# Fitting a minibinder to a DJ-1/PfpI family protein

The starting design was a 73-residue minibinder that laid a strand and a helix against a DJ-1/PfpI family protein from Corynebacterium. All structures and outcomes here were computed, and none was tested experimentally.

Target sequence: MFDFSNDEVKKAFAYFADNDKIVSVVCHGPCGLLDVTLANGAKLLDDRTVTGYSWTEEKLANRTDEVPFSLEDKLREQAGEYTTAKIPMTKHVVVDGNLITGQNPTSAAGVGEAVLKVVG

Starting binder: GEEEAEEFPVKSIEEVLEEVNELYAATGNEEVYRSLKKLVKVLEEVKKMGKEVLTVYSTNKGKYPEIIIFVLN

Structure prediction before any mutation:
Amino acid sequence: MFDFSNDEVKKAFAYFADNDKIVSVVCHGPCGLLDVTLANGAKLLDDRTVTGYSWTEEKLANRTDEVPFSLEDKLREQAGEYTTAKIPMTKHVVVDGNLITGQNPTSAAGVGEAVLKVVG
Amino acid sequence: GEEEAEEFPVKSIEEVLEEVNELYAATGNEEVYRSLKKLVKVLEEVKKMGKEVLTVYSTNKGKYPEIIIFVLN
């Protein structure tokens, strides 16, 4: 069973980030980036610019009672910067070195394009 | 490898496409469907470049996707 908040996912993120691999997430996938500590003791999200599924989008989808926390709030707390598209459910992709994030499922193609450019 | 698959549930392209189809069936959202299909096509292209791609994908029973992609050199 997959659970983006579990320790095995966090260990995988830390391992791949520590080894300069491409780490990309879409929609709610950024919840796996939360509370990830790298081998040197720093947080993965320290000073990073990211996006992820916004609280406005949760409200528009009527899912605010179905999620355990606001992903947006957690990302704003832990990342250096959290950005979103001006219009909910429109494409928004952020590339920060090898860390690529897409705000919503509409952004998935854009994340794929960004991955392709980074591998290059 | 094989031990990584048990601790970190990697999905094959076929499994990811099944999840994408399930989300479309649940939501009817053609824009999301096309976006996810394009993502899959791009990941296949990355694999053709000789990169190893690990995909973890869940639609949470058709509600919302949680997508993680690792590209290993």

The binder's second strand, Pro65 to Leu72, paired backbone to backbone with the target stretch from Ile22 to His28. Its second helix ran along target residues from Pro105 to Val119. Each candidate was built on the best design so far, the incumbent, and compared with it.

## The paired strand and the helix

The first candidate combined Phe8→Trp, Leu39→Ile, Glu66→Ala and Phe70→Leu. On the target, the old residues had touched, respectively, Val9 and Ala12; Ala108; Phe4 and His28; and Phe13, Phe16 and Val23. In the prediction, the changes seemed to hurt badly. All those contacts survived, and Trp8 added target Glu8, so the contacts did not explain the loss.

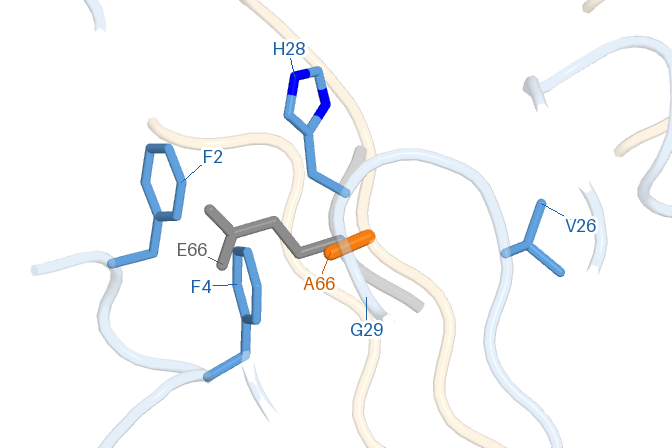
Glu66→Ala near target Phe4 and His28, with the old side chain gray, the new one orange and target residues blue. Dashes in these pictures mark polar contacts in a single prediction; the text counts only contacts that most of the models share.

Next came Ser35→Asp, Tyr64→Arg, Ile69→Asn and Val71→Gln. Ser35 had hydrogen-bonded to the target backbone at Pro105, Thr106, Ala108 and Ala109. Tyr64 had rested against target His28 and Arg63, while Ile69 and Val71 had paired with target Ser24 and Ile22. Relative to the incumbent, the predicted interaction was far weaker. The binder shifted, and all four positions lost their firm contacts, suggesting that helix and strand were both disturbed.

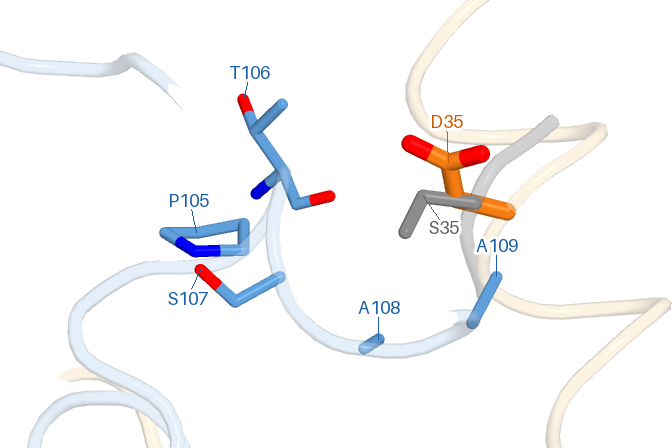
Ser35→Asp beside target Pro105 to Ala109.

Ser35→Ile replaced the same hydrogen-bonding serine, together with Val56→Phe, where valine had touched target Phe4. Predicted affinity fell sharply. The binder could not be placed reliably on the target. Isoleucine is bulkier than serine and has no hydroxyl, a plausible cause, though Phe56 may have contributed.

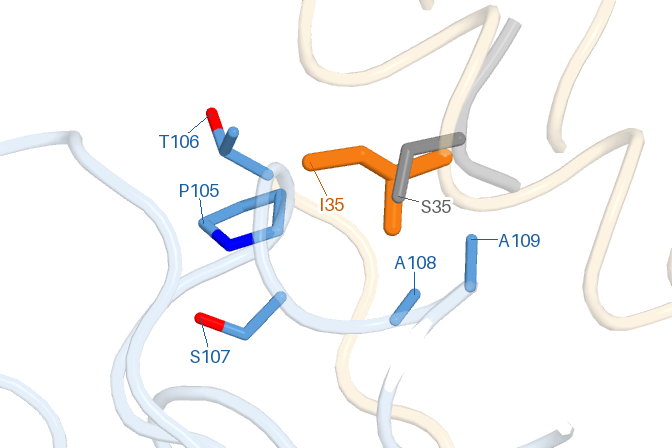
Ser35→Ile, laid onto the earlier design's pose, beside target Pro105 to Ala109.

Leu39→Gln and Ile68→Tyr altered a leucine lying against target Ala108 and an isoleucine nestled among target Phe4, Phe13 and Val25. They yielded a binder expected to grip less firmly. In a shifted pose, Gln39 kept its contact, but Tyr68 retained only target Phe4. These nonpolar surfaces may have been poor homes for an amide and a large, hydroxyl-tipped ring.

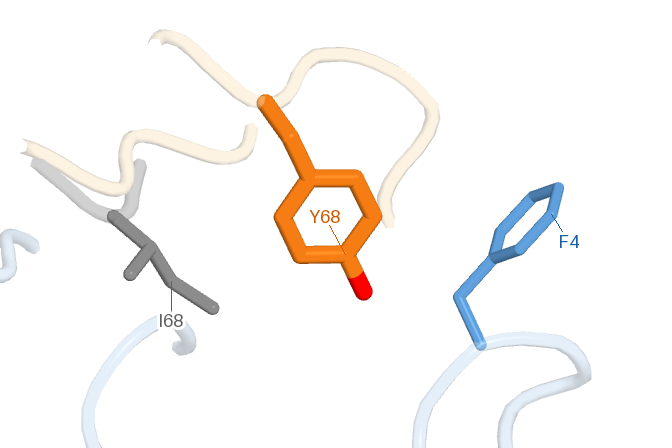
Ile68→Tyr near target Phe4, with the old binder laid onto the new pose.

Ser35→Ile and Val56→Phe returned alongside Glu45→Arg and Val71→Ile. Glu45 had grazed target Leu116, and Val71 had paired with target Ile22. The modelled interface was likely far worse than the incumbent's. Again no dependable placement emerged, so the added replacements did not rescue the pair.

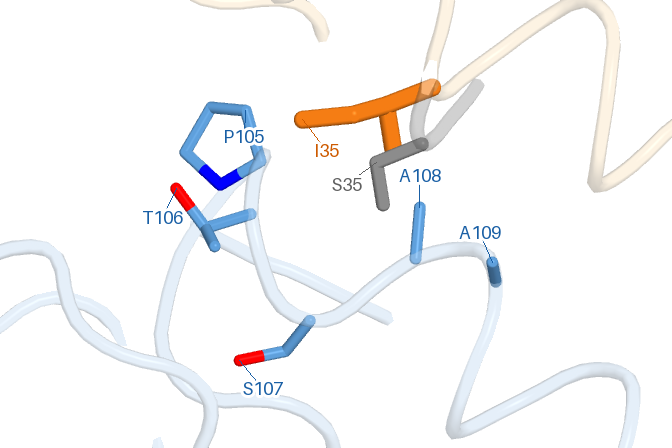
Ser35→Ile with target Pro105, Thr106, Ala108 and Ala109.

Glu31→Gly and Leu39→Val shortened helix residues that had touched target Thr106 and Ala108, respectively. The pair seemed to hurt predicted binding. Gly31 lost its contact, while Val39 kept its own. Both new residues favor helices less than the old ones, which may have mattered too.

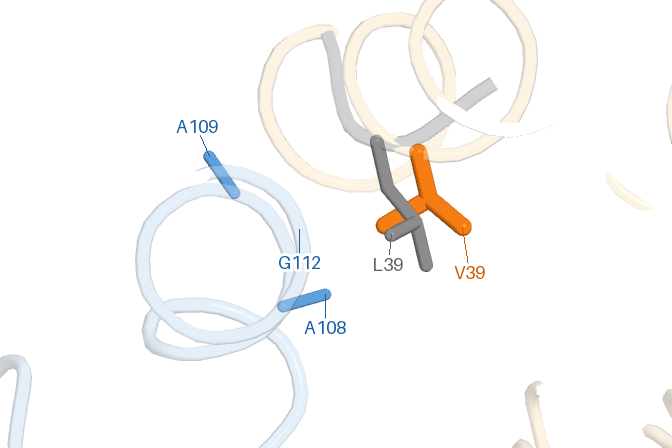
Leu39→Val beside target Ala108, Ala109 and Gly112.

Glu31→His and Leu39→His changed the same two contacts. The computed interaction became far weaker than the incumbent's. His39 additionally reached target Val111 and Gly112, but the binder moved, and its Tyr64 left target His28 and Arg63. A polar ring may have been hard to accommodate in leucine's place.

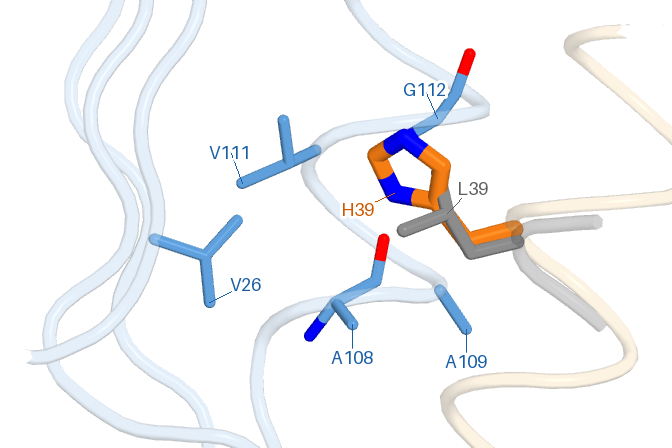
Leu39→His among target Ala108, Val111 and Gly112.

## The loops and their neighbors

Asn60→Asp and Lys63→Gly lay in the loop before the binder's second strand. Asn60 had no lasting partner, whereas Lys63 had made a backbone hydrogen bond to target Arg63 and a salt bridge to the target's own Glu66. Predicted affinity rose, and this candidate became the incumbent. Gly63 gave up both contacts, but Asp60 formed a salt bridge with target Arg63, and binder Tyr64 reached target Tyr53. A more negative loop probably suited the nearby arginine.

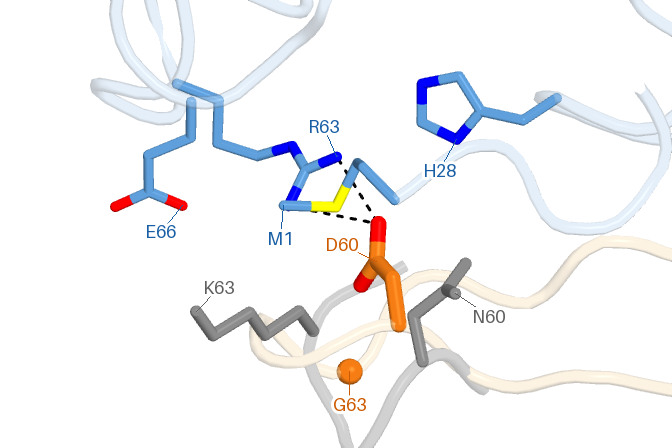
Asn60→Asp and Lys63→Gly near target Arg63 and Glu66.

Another candidate carried Ala5→Val, Ser35→Asp, Met49→Lys and Gly62→Glu. Ala5 had no stable contact, Ser35 had held its hydrogen bonds, Met49 had leaned on target Val119, and Gly62 had brushed target Arg63. The resulting binder was predicted to grip far less firmly. Lys49 found target Leu116 and Gly120, but Asp35 lost the serine's hydrogen bonds, and Glu62 sat near the likewise negative target Glu66. Lost bonds and repulsion could both have contributed.

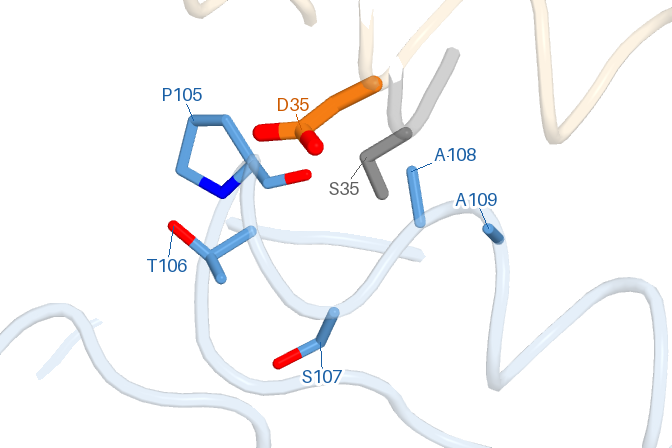
Ser35→Asp near target Pro105, Thr106 and Ala109.

Ala5→Leu and Pro65→Leu replaced the unengaged alanine and a proline that, in this incumbent, touched only target Pro105. The predicted interface was likely better, and both were carried forward. Leu5 reached target Phe16. Leu65 lay against target Cys27 and Pro105 and made backbone hydrogen bonds with target His28. Unlike proline, leucine has a backbone NH to donate, which may have secured this end of the strand.

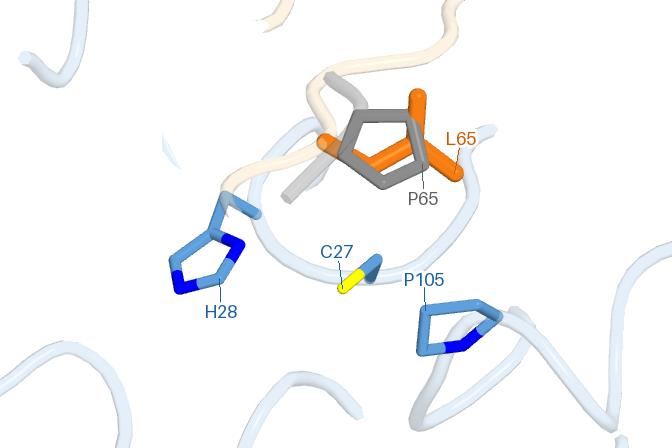
Pro65→Leu beside target Cys27, His28 and Pro105.

## Around the ends of the strand

Ser35→Ile, at the hydrogen-bonding helix position, was next paired with Leu72→His. Leu72 had touched target Phe16 and made a backbone hydrogen bond to target Lys21. The changes seemed to hurt predicted binding severely. No trustworthy pose was found, echoing the earlier Ile35 candidates, this time without Phe56.

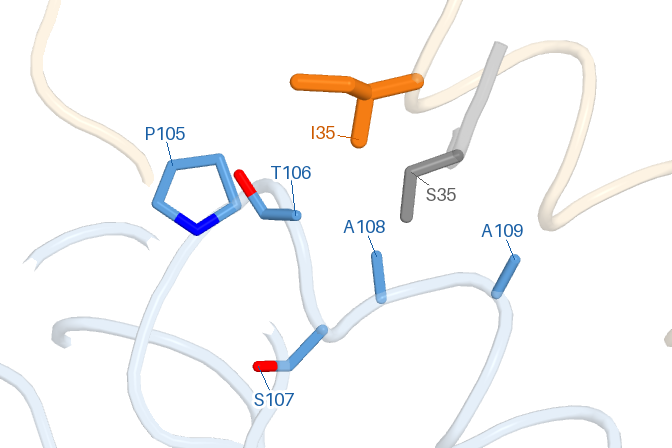
Ser35→Ile alongside target Pro105 to Ala109.

Glu4→Ser and Glu66→Ala accompanied Ser35→Ile and Leu72→Gln at those same two sites. Glu4 had skimmed target Lys11. Binder Glu66 had hydrogen-bonded to the target backbone from Phe2 to Phe4 and touched target His28 and Gly29, while lying near the negative target Asp3. Relative to the incumbent, the modelled interaction was far weaker. Ile35, Ala66 and Gln72 kept some packing but none of the old hydrogen bonds, a likely source of the loss.

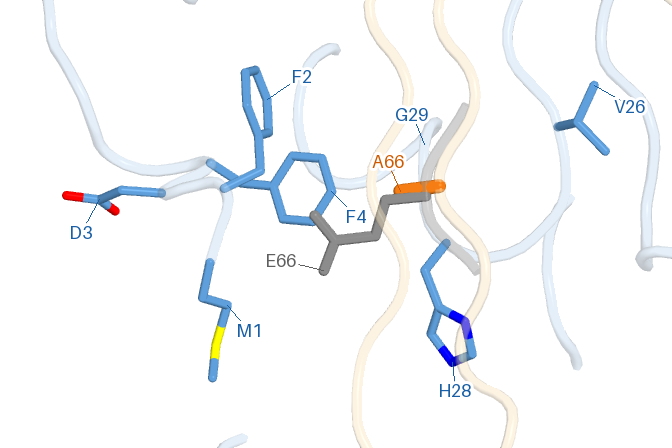
Glu66→Ala near target Phe2, Asp3, Phe4 and His28.

Leu5→Tyr and Leu72→His replaced two leucines that shared target Phe16. Predicted affinity fell. Both new rings still touched that residue, and His72 also lay against target Lys21, though without the backbone hydrogen bond. The phenylalanine may have preferred less polar neighbors.

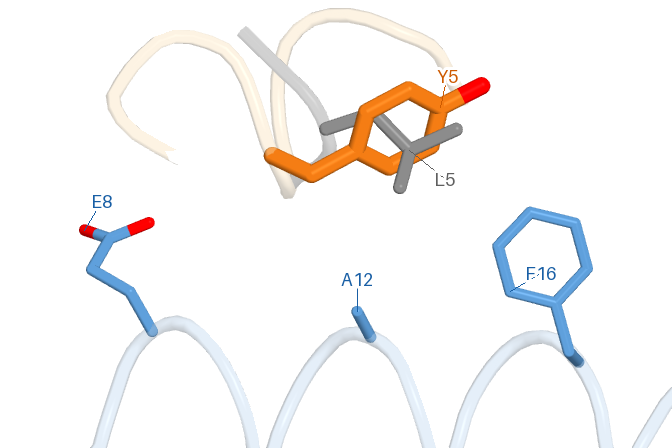
Leu5→Tyr beside target Glu8, Ala12 and Phe16.

## The helix ends and the adjoining sheet

Leu17→Glu changed a residue with no lasting target contact, while Lys51→Tyr changed one resting on target Val119. They yielded a binder expected to grip more firmly, and both were kept. Glu17 remained uninvolved, but Tyr51 both lay against target Val119 and hydrogen-bonded to its backbone. That bond offered a plausible explanation, although neither replacement was tried alone.

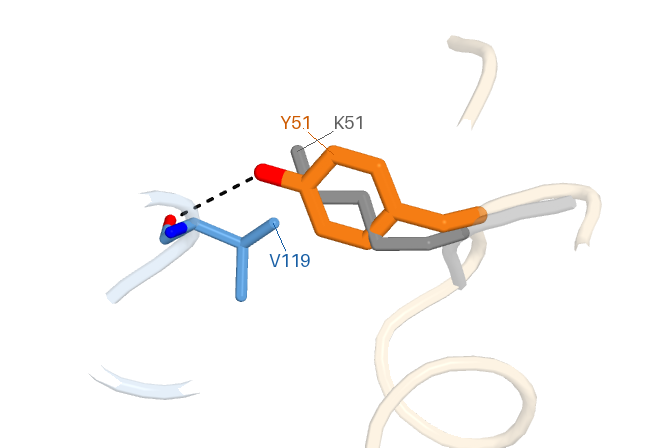
Lys51→Tyr beside target Val119.

Tyr51→Val then replaced that tyrosine, and Ile69→Lys replaced the partner of target Ser24. The computed interface was likely far worse than the incumbent's. Val51 still touched target Val119 but made no hydrogen bond, Lys69 lost the pairing, and the binder shifted. As with asparagine earlier, a polar side chain at position 69 may have unseated the strand, even though the bonds there came from the backbone.

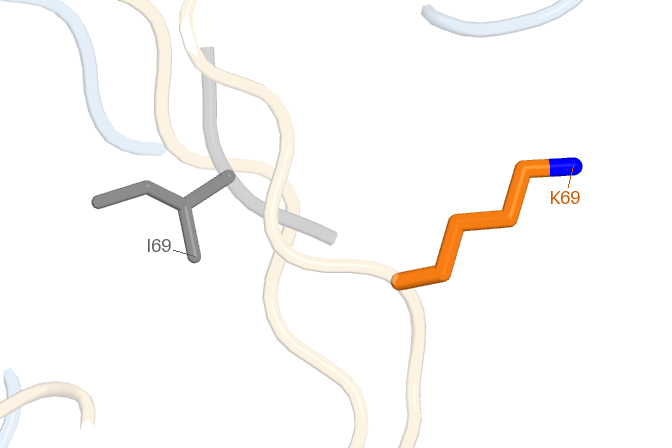
Ile69→Lys, with the old binder laid onto the new pose and no target residue near enough to draw.

Glu31→Tyr and Leu54→Ile altered contacts with target Thr106 and Phe16, respectively. The changes seemed to do next to nothing to predicted binding, and the incumbent stayed. Both new residues only grazed their partners, suggesting that neither contact carried much weight.

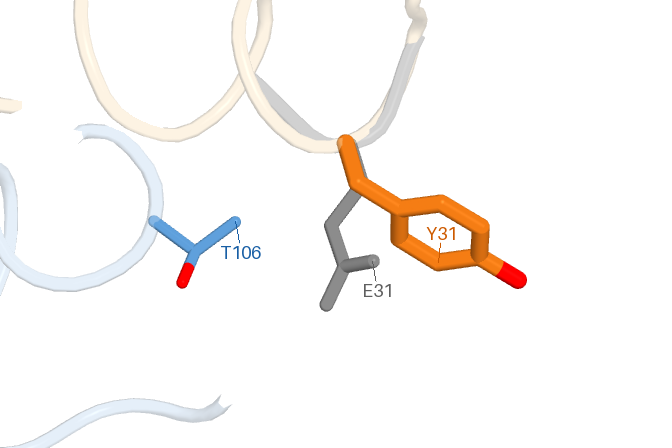
Glu31→Tyr beside target Thr106.

## The target's N-terminus

Lys38→Arg, Ser58→His, Glu66→Ala and Leu72→Met arrived together. Lys38 had touched target Ala109, and Ser58 had no regular partner. Binder Glu66 had lain against target Phe2, His28 and Gly29, and Leu72 against target Phe16 and Lys21. Predicted affinity rose, and all four entered the incumbent.

Arg38 added a salt bridge to target Glu113, and His58 met target Met1 and Phe2. Ala66 touched target Phe4 and His28, while Met72 kept leucine's partners. Binder Pro9, Val56 and Tyr64 also engaged target Phe2, so a better-held N-terminus may have helped. Glu66→Ala had appeared in two much poorer candidates, so its own contribution remained uncertain.

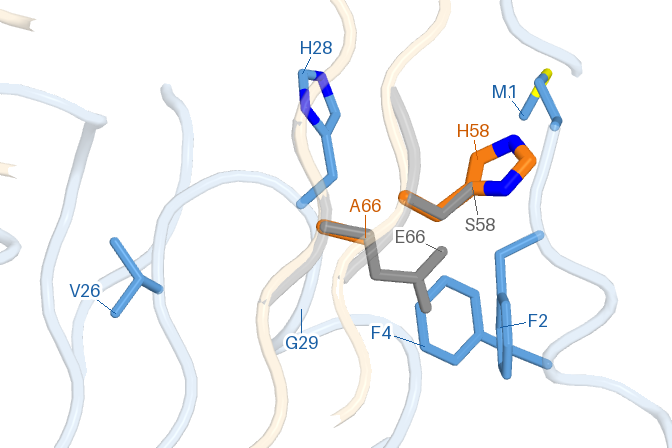
Glu66→Ala and Ser58→His near target Met1, Phe2, Phe4 and His28.

Leu54→Trp, His58→Leu, Asp60→Gly and Ala66→Tyr followed. On the target, the old residues had engaged, respectively, Phe16; Met1 and Phe2; Arg63; and Phe4 and His28. This binder was predicted to grip less firmly than the incumbent. Tyr66 spread onto target Met1, Phe2, Gly29 and Cys31, but Trp54 lost its contact, Leu58 kept only target Phe2, and Gly60 gave up the salt bridge. The wider packing apparently did not repay those losses.

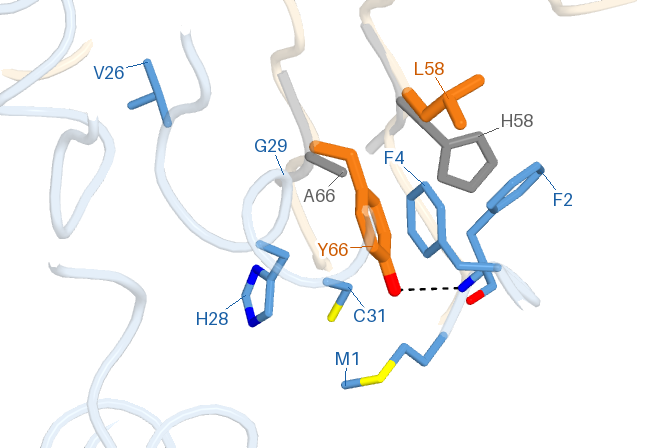
Ala66→Tyr and His58→Leu among target Met1, Phe2, Phe4, His28 and Cys31.

## The whole interface

The best design carried Ala5→Leu, Leu17→Glu, Lys38→Arg, Lys51→Tyr, Ser58→His, Asn60→Asp, Lys63→Gly, Pro65→Leu, Glu66→Ala and Leu72→Met. It was predicted to bind far better than the starting design, through a confidently modelled interface.

Final binder: GEEELEEFPVKSIEEVEEEVNELYAATGNEEVYRSLKRLVKVLEEVKKMGYEVLTVYHTDKGGYLAIIIFVMN

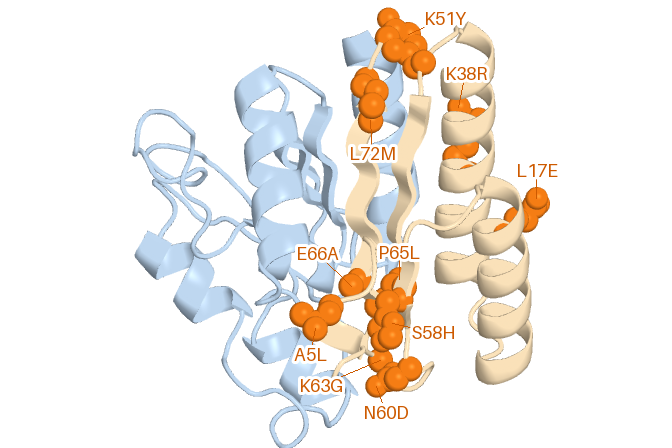
The final complex, with the target pale blue, the binder pale orange and side chains that differ from the start as orange spheres.

The predictions favored a hydrophobic binder strand paired with the target from Ile22 to His28. Leu65, Ile67, Ile69 and Val71 supplied the backbone bonds, while Ile68 and Phe70 covered target Phe4, Phe13 and Phe16. On the binder's helix, they favored a small, hydrogen-bonding serine at 35 and leucine at 39. Every candidate that altered either fared worse, though always with other replacements present.

Around that core, the favored combinations placed complementary charges, binder Asp60 and Arg38, opposite target Arg63 and Glu113. They also set a hydrogen-bonding tyrosine at 51 against target Val119 and a histidine ring at 58 against the target's N-terminus. The predictions argued against a bulkier or charged residue at binder position 35, polar residues at 39 and 69, tyrosine at 68, and negative charge at 62 beside target Glu66.